Target, a bleomycin resistance protein from Pseudonocardiaceae: MADELTIPLLPCPSIDEIASFYEMLGFEITYRQTRPNPHVAVRRDAINLHFFGMDDYDPAQSYSTCLVIVADTNELYEAFAAGMRSVHGKRLIAGIPRMTRPRLRNDRYTGFTVVDPGGNWIRIH

Starting binder, a nanobody of 115 residues: QVQLVESGGALVQPGGSLRLSCAASGFTIRLGIARWYRQAPGKEREWVAGMLVVFGSTSYEDSVKGRFTISRDDARNTVYLQMNSLKPEDTAVYYCNVVLRKDYWGQGTQVTVSS

The site is a face of β-sheet, including the target strand from Glu28 to Gln33, flanked by loops. In the binder's CDR2, Leu52 and residues 57 to 59 gather around target Tyr31. From CDR1, Ile33 meets target Thr30 and Tyr31, and Arg35 pairs with target Glu28, while CDR3 reaches target Leu5, Thr30 and Arg43. Numbering is sequential along each chain, not by an antibody scheme. All structures and outcomes here are computed, with no binding ever measured.

## Step 1: positions 59 and 99

With Ser59→Gln and Val99→Leu, the binder ends up with far worse predicted binding. Ser59 in CDR2 lies against target Tyr31 and hydrogen-bonds to the backbone of target Arg32, while Val99 in CDR3 rests on target Thr30 and Arg43. Both replacements are longer and may crowd these spots, but the variant has no reliable placement from which to tell.

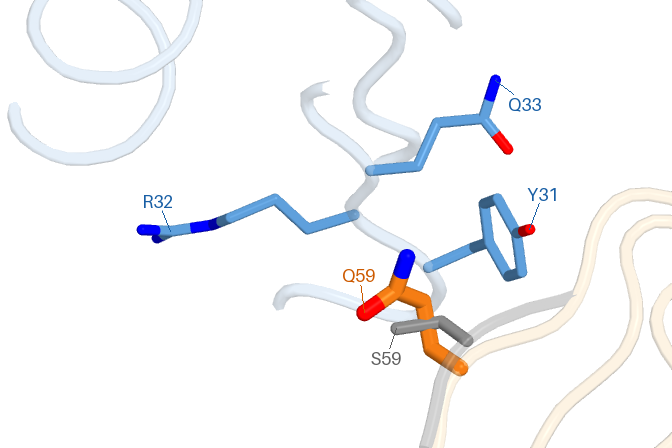
Ser59→Gln near target Tyr31, Arg32 and Gln33, with the old side chain gray, the new one orange and target residues blue. These views use one predicted model apiece and draw its polar contacts as dashes; the discussion ignores those that don't recur across predictions.

## Step 2: positions 31 and 57

Leu31→Pro with Ser57→Gly is likely neutral for binding, so the working design stays. In CDR1, proline gives up the contact with target Asp3 and only grazes target Leu5 and Ile7. Glycine loses serine's packing against target Tyr31 but keeps the backbone hydrogen bond, which needs no side chain. Binder Arg35 gains a contact with target Thr30.

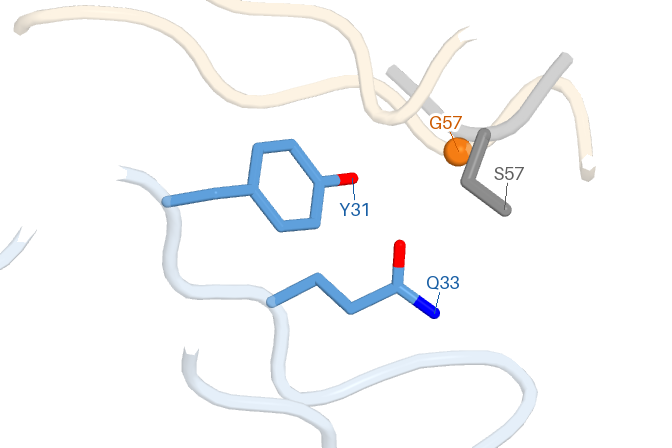
Ser57→Gly beside target Tyr31 and Gln33.

## Step 3: positions 58 and 99

The Thr58→Ile, Val99→Ile variant looks like a far worse binder in the model, and its position on the target is uncertain. Thr58 bonds to target Tyr31 through its backbone, as isoleucine could in principle. Ile99 adds just one carbon near target Thr30 and Arg43, so that spot may be tight, though either change could be responsible.

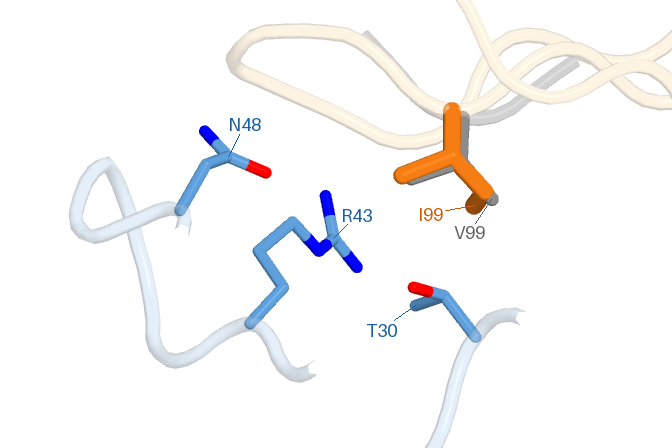
Val99→Ile near target Thr30, Arg43 and Asn48.

## Step 4: positions 51 and 99

With Met51→Tyr and Val99→Glu in place, the binder is predicted to underperform the working design badly, and no dependable complex emerges. Met51 only brushes target Tyr31. Glutamate might seem a natural partner for target Arg43, but it also puts a charge where valine makes nonpolar contact with target Thr30.

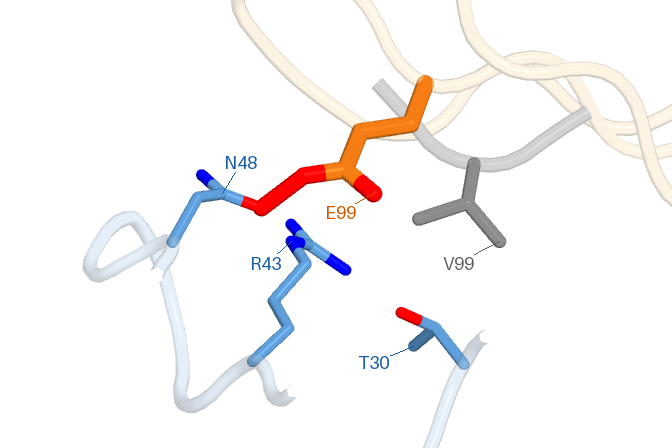
Val99→Glu near target Thr30, Arg43 and Asn48.

## Step 5: positions 59 and 103

The interface with Ser59→Leu and Asp103→Tyr is likely far worse, with no trustworthy binding geometry. Leucine lacks the serine hydroxyl that can bond to the target Arg32 backbone. Tyrosine relieves the repulsion between Asp103 and target Glu28 but cannot keep the salt bridge to target Arg43. Either loss could matter.

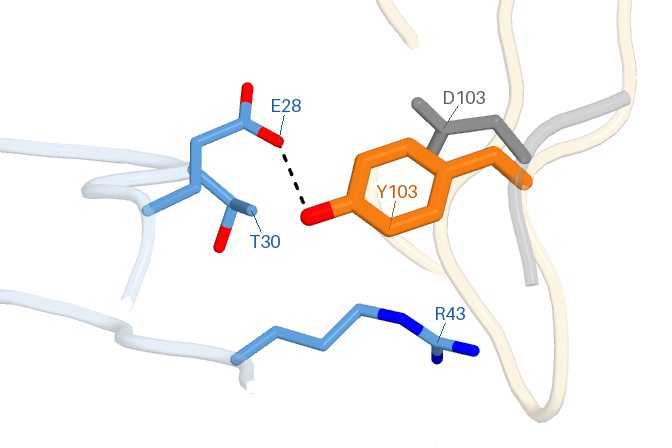
Asp103→Tyr near target Glu28, Thr30 and Arg43.

## Step 6: positions 50 and 59

Consider Gly50→Arg with Ser59→Thr. Predicted affinity falls sharply, and the binder finds no convincing position. Gly50 in CDR2 sits just within reach of target Tyr31, where a long, charged side chain may have no room. Threonine is the milder change, since it keeps a hydroxyl at 59.

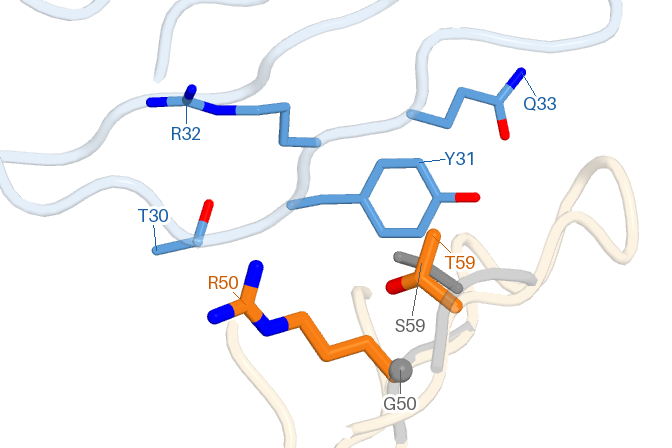
Ser59→Thr and Gly50→Arg near target Thr30, Tyr31, Arg32 and Gln33.

## Step 7: positions 50 and 57

With Gly50→Glu and Ser57→Thr, the binder ends up far worse in predicted binding, again without a reliable placement. Both positions border target Tyr31. Opposite charges at 50 have now accompanied the same result, which suggests a problem of size, although Thr57 may contribute.

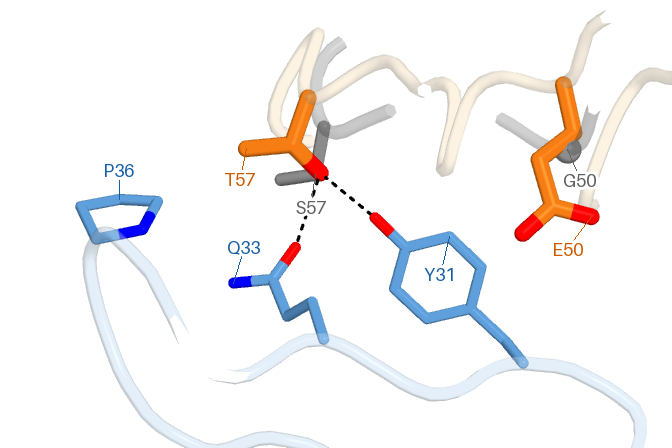
Ser57→Thr and Gly50→Glu near target Tyr31, Gln33 and Pro36.

## Step 8: positions 50 and 59

Gly50→Ala with Ser59→Thr is likely neutral for binding and is not carried forward. The alanine methyl settles against target Tyr31, Thr59 keeps both of serine's interactions, and binder Ser57 gains hydrogen bonds to target Tyr31 and Gln33. Since Thr59 is tolerated here, arginine is the probable culprit in step 6.

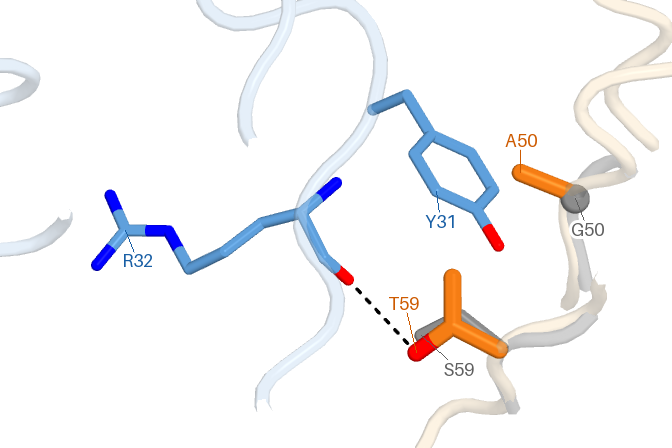
Ser59→Thr and Gly50→Ala beside target Tyr31 and Arg32.

## Step 9: positions 33 and 99

The Ile33→Ser, Val99→Pro variant looks like a far worse binder, and the prediction cannot settle where it sits. Binder Ile33 and Val99 both cover target Thr30, with the isoleucine also reaching target Tyr31. Serine removes much of that nonpolar surface, and proline constrains the CDR3 backbone, so both changes are suspect.

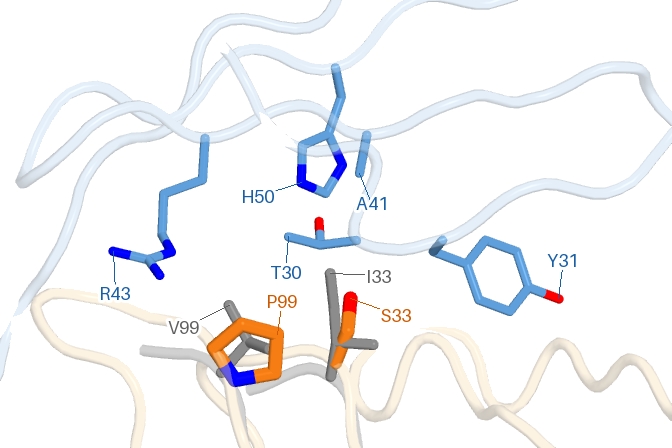
Ile33→Ser and Val99→Pro near target Thr30, Tyr31, Ala41, Arg43 and His50.

## Step 10: positions 99 and 100

With Val99→Gln and Leu100→Tyr in place, the binder is predicted to underperform the working design. Gln99 keeps valine's contacts and adds a hydrogen bond to target Asn48. Where Leu100 only skims the surface, tyrosine lies against target Leu5 and bonds to the backbone of target Asp3. These gains leave the decline unexplained.

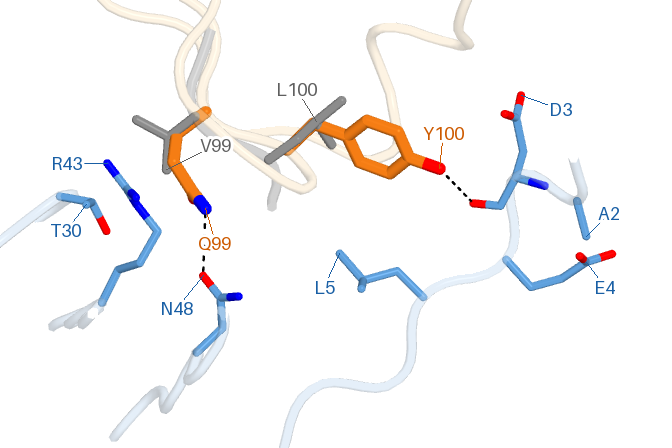
Val99→Gln and Leu100→Tyr near target Asp3, Leu5, Thr30, Arg43 and Asn48.

## Step 11: positions 57 and 101

The interface with Ser57→Trp and Arg101→Lys is likely better, and this becomes the working design. Tryptophan keeps the backbone bond and packing at target Tyr31 while spreading across target Gln33, Asn37 and His39. Lys101 trades arginine's contact with target Leu5 for a backbone hydrogen bond to target Arg43. The broad indole ring is a plausible source of the gain, though the two substitutions are not separated.

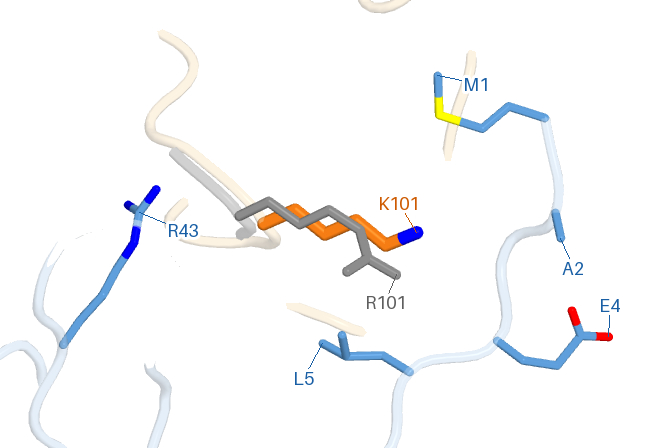
Arg101→Lys near target Glu4, Leu5 and Arg43.

## Step 12: positions 27 and 52

Consider Phe27→Tyr with Leu52→Val. Predicted affinity is lowered. Neither residue at 27 in CDR1 makes lasting contact with the target. Leu52 now spans target Tyr31, His39 and His50, whereas the shorter valine reaches only the tyrosine, so losing both histidines is the likelier cause.

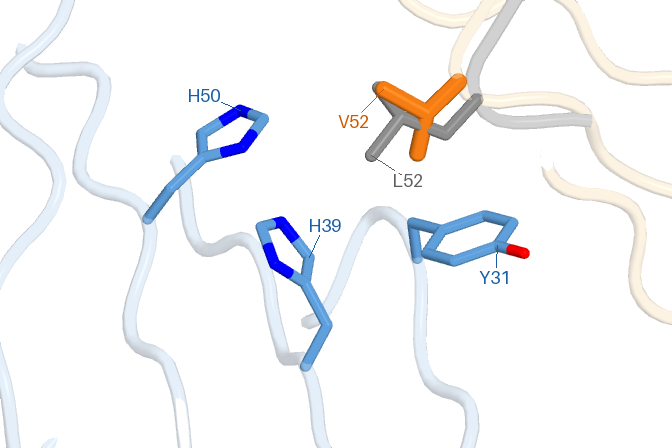
Leu52→Val beside target Tyr31, His39 and His50.

## Step 13: positions 50 and 59

With Gly50→Leu and Ser59→Ile, the binder ends up far worse in predicted binding, with no credible placement. Two small residues beside target Tyr31 become bulky, and the hydroxyl facing the target Arg32 backbone disappears. Leucine is uncharged, which fits the idea that position 50 is limited by space.

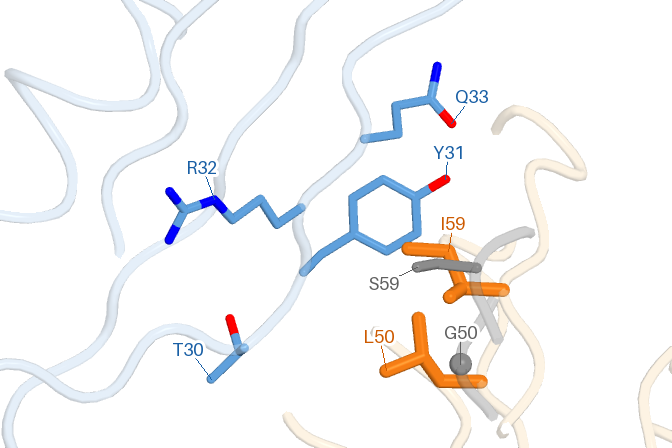
Ser59→Ile and Gly50→Leu near target Thr30, Tyr31, Arg32 and Gln33.

## Step 14: positions 50 and 59

Gly50→Thr with Ser59→Thr is likely very detrimental to binding. Both threonines contact target Tyr31, but the bond from 59 to the target Arg32 backbone is gone, as is the backbone bond from Trp57 to target Tyr31. A branched residue at 50 may push CDR2 off the strand, although Trp57 also distinguishes this variant from step 8.

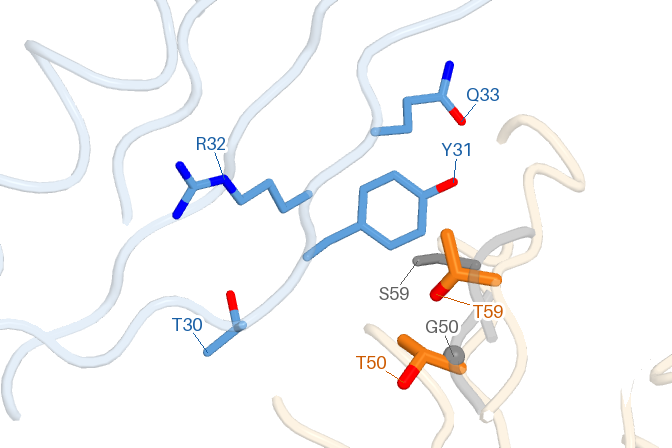
Ser59→Thr and Gly50→Thr near target Thr30, Tyr31, Arg32 and Gln33.

## Step 15: positions 102 and 103

The Lys102→Leu, Asp103→Glu variant looks like a better binder in the model and becomes the working design. Lys102 hovers at the edge of target Arg43, a like charge, whereas leucine finds a nonpolar partner in target Ala46. Glu103 keeps the salt bridge to target Arg43 and remains near target Glu28. Binder Lys101 gains a backbone bond to target Asn48, so the benefit may come from the loop seating better as a whole.

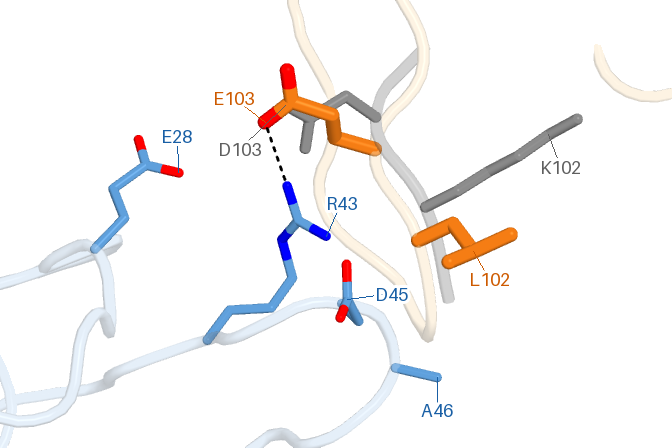
Asp103→Glu and Lys102→Leu near target Glu28, Arg43, Asp45 and Ala46.

## Step 16: positions 57 and 101

With Trp57→Ser and Lys101→Arg in place, the binder is predicted to underperform the working design. Serine keeps only the backbone bond to target Tyr31, and binder Leu52 loses target His50. Arg101 retains the backbone bond to target Asn48 but not lysine's contact with target Ala46. The pair from step 11 evidently still helps with the altered CDR3.

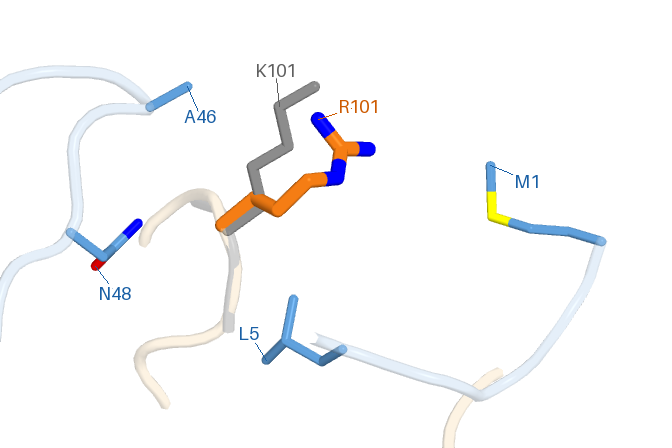
Lys101→Arg near target Leu5, Ala46 and Asn48.

## Step 17: positions 31 and 100

The interface with Leu31→Met and Leu100→Tyr is likely better, and both enter the working design. Flexible Met31 keeps the contact with target Asp3 and extends to target Leu5. Tyr100 also meets that leucine, where Leu100 only grazed target Asn48. Together they plausibly bury a nonpolar patch near the target's N-terminus. This casts suspicion on Gln99 in step 10, though the background differs.

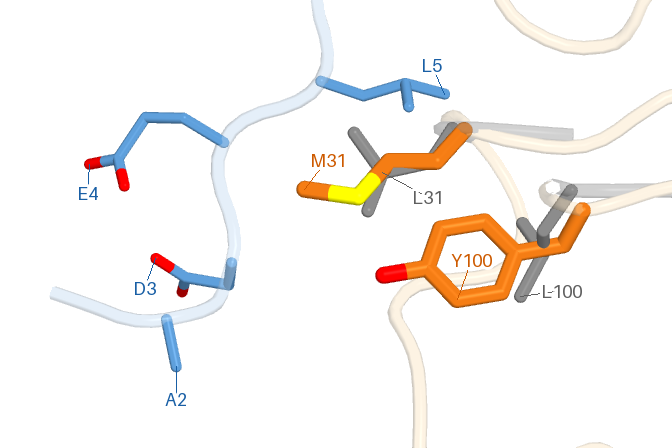
Leu31→Met and Leu100→Tyr near target Ala2, Asp3, Glu4 and Leu5.

## Step 18: positions 31 and 99

Consider Met31→Leu with Val99→Pro. Predicted affinity drops steeply. Leu31 loses target Leu5. Proline touches target Thr30 and Arg43, but the loop's contacts shift: Tyr100 and Lys101 form backbone bonds to target Arg43, while Lys101 loses its bond to target Asn48 and Leu102 leaves target Ala46. Earlier working designs carried Leu31, so proline reshaping CDR3 seems the larger problem.

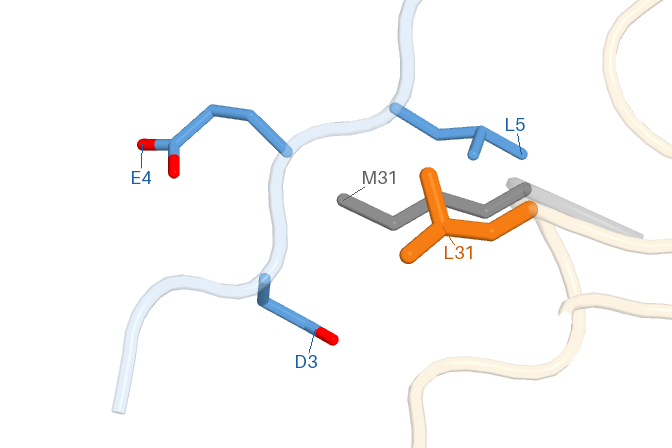
Met31→Leu beside target Asp3, Glu4 and Leu5.

## Step 19: positions 57 and 103

With Trp57→Ser and Glu103→Asp, the binder ends up with worse predicted binding. Asp103 preserves the salt bridge to target Arg43 and also rests against it. Ser57 again sheds the packing against target Tyr31, Gln33, Asn37 and His39, and Leu52 again loses target His50. The repeat of step 16 points toward the missing tryptophan.

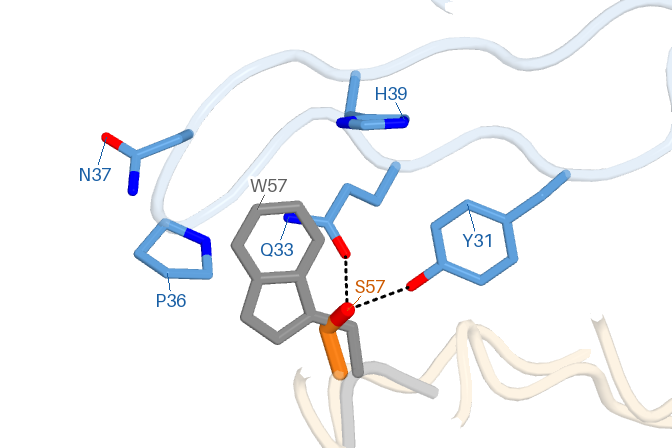
Trp57→Ser near target Tyr31, Gln33, Pro36, Asn37 and His39.

## What this target wants

The best design comes from step 17 and carries Leu31→Met, Ser57→Trp, Leu100→Tyr, Arg101→Lys, Lys102→Leu and Asp103→Glu. It is predicted to bind far better than the start, with a confidently modelled interface.

Final binder: QVQLVESGGALVQPGGSLRLSCAASGFTIRMGIARWYRQAPGKEREWVAGMLVVFGWTSYEDSVKGRFTISRDDARNTVYLQMNSLKPEDTAVYYCNVVYKLEYWGQGTQVTVSS

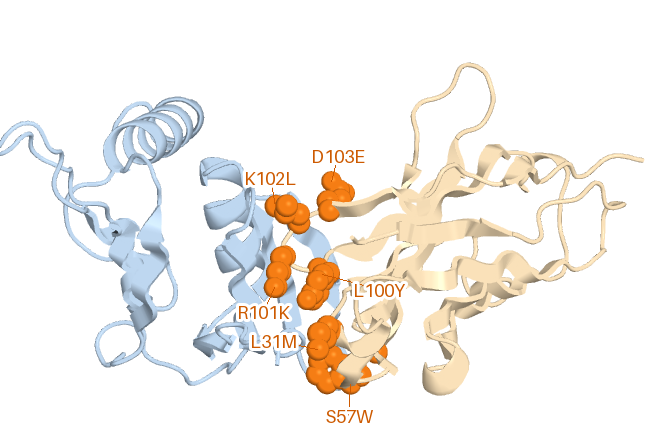
The whole final complex, with the target pale blue, the binder pale orange and side chains that differ from the start as orange spheres.

The predictions favor a CDR2 held close to target Tyr31 by backbone bonds from 57 and 58, with a small hydroxyl-bearing residue at 59 for the target Arg32 backbone. They favor a broad aromatic at 57 and leucine's reach at 52 to cover the target histidines. Binder Ile33 and Val99 supply compact nonpolar cover for target Thr30, and Arg35 pairs with target Glu28. Further out, they favor Met31, Tyr100 and Lys101 around target Leu5, a nonpolar residue at 102 for target Ala46, and an acid at 103 for target Arg43.

They disfavor anything larger than alanine at 50, bulk at 59, shorter side chains at 33 or 52, and replacing Val99, which accompanies a predicted loss every time. Because the substitutions all come in pairs, each of these single-position preferences remains an inference.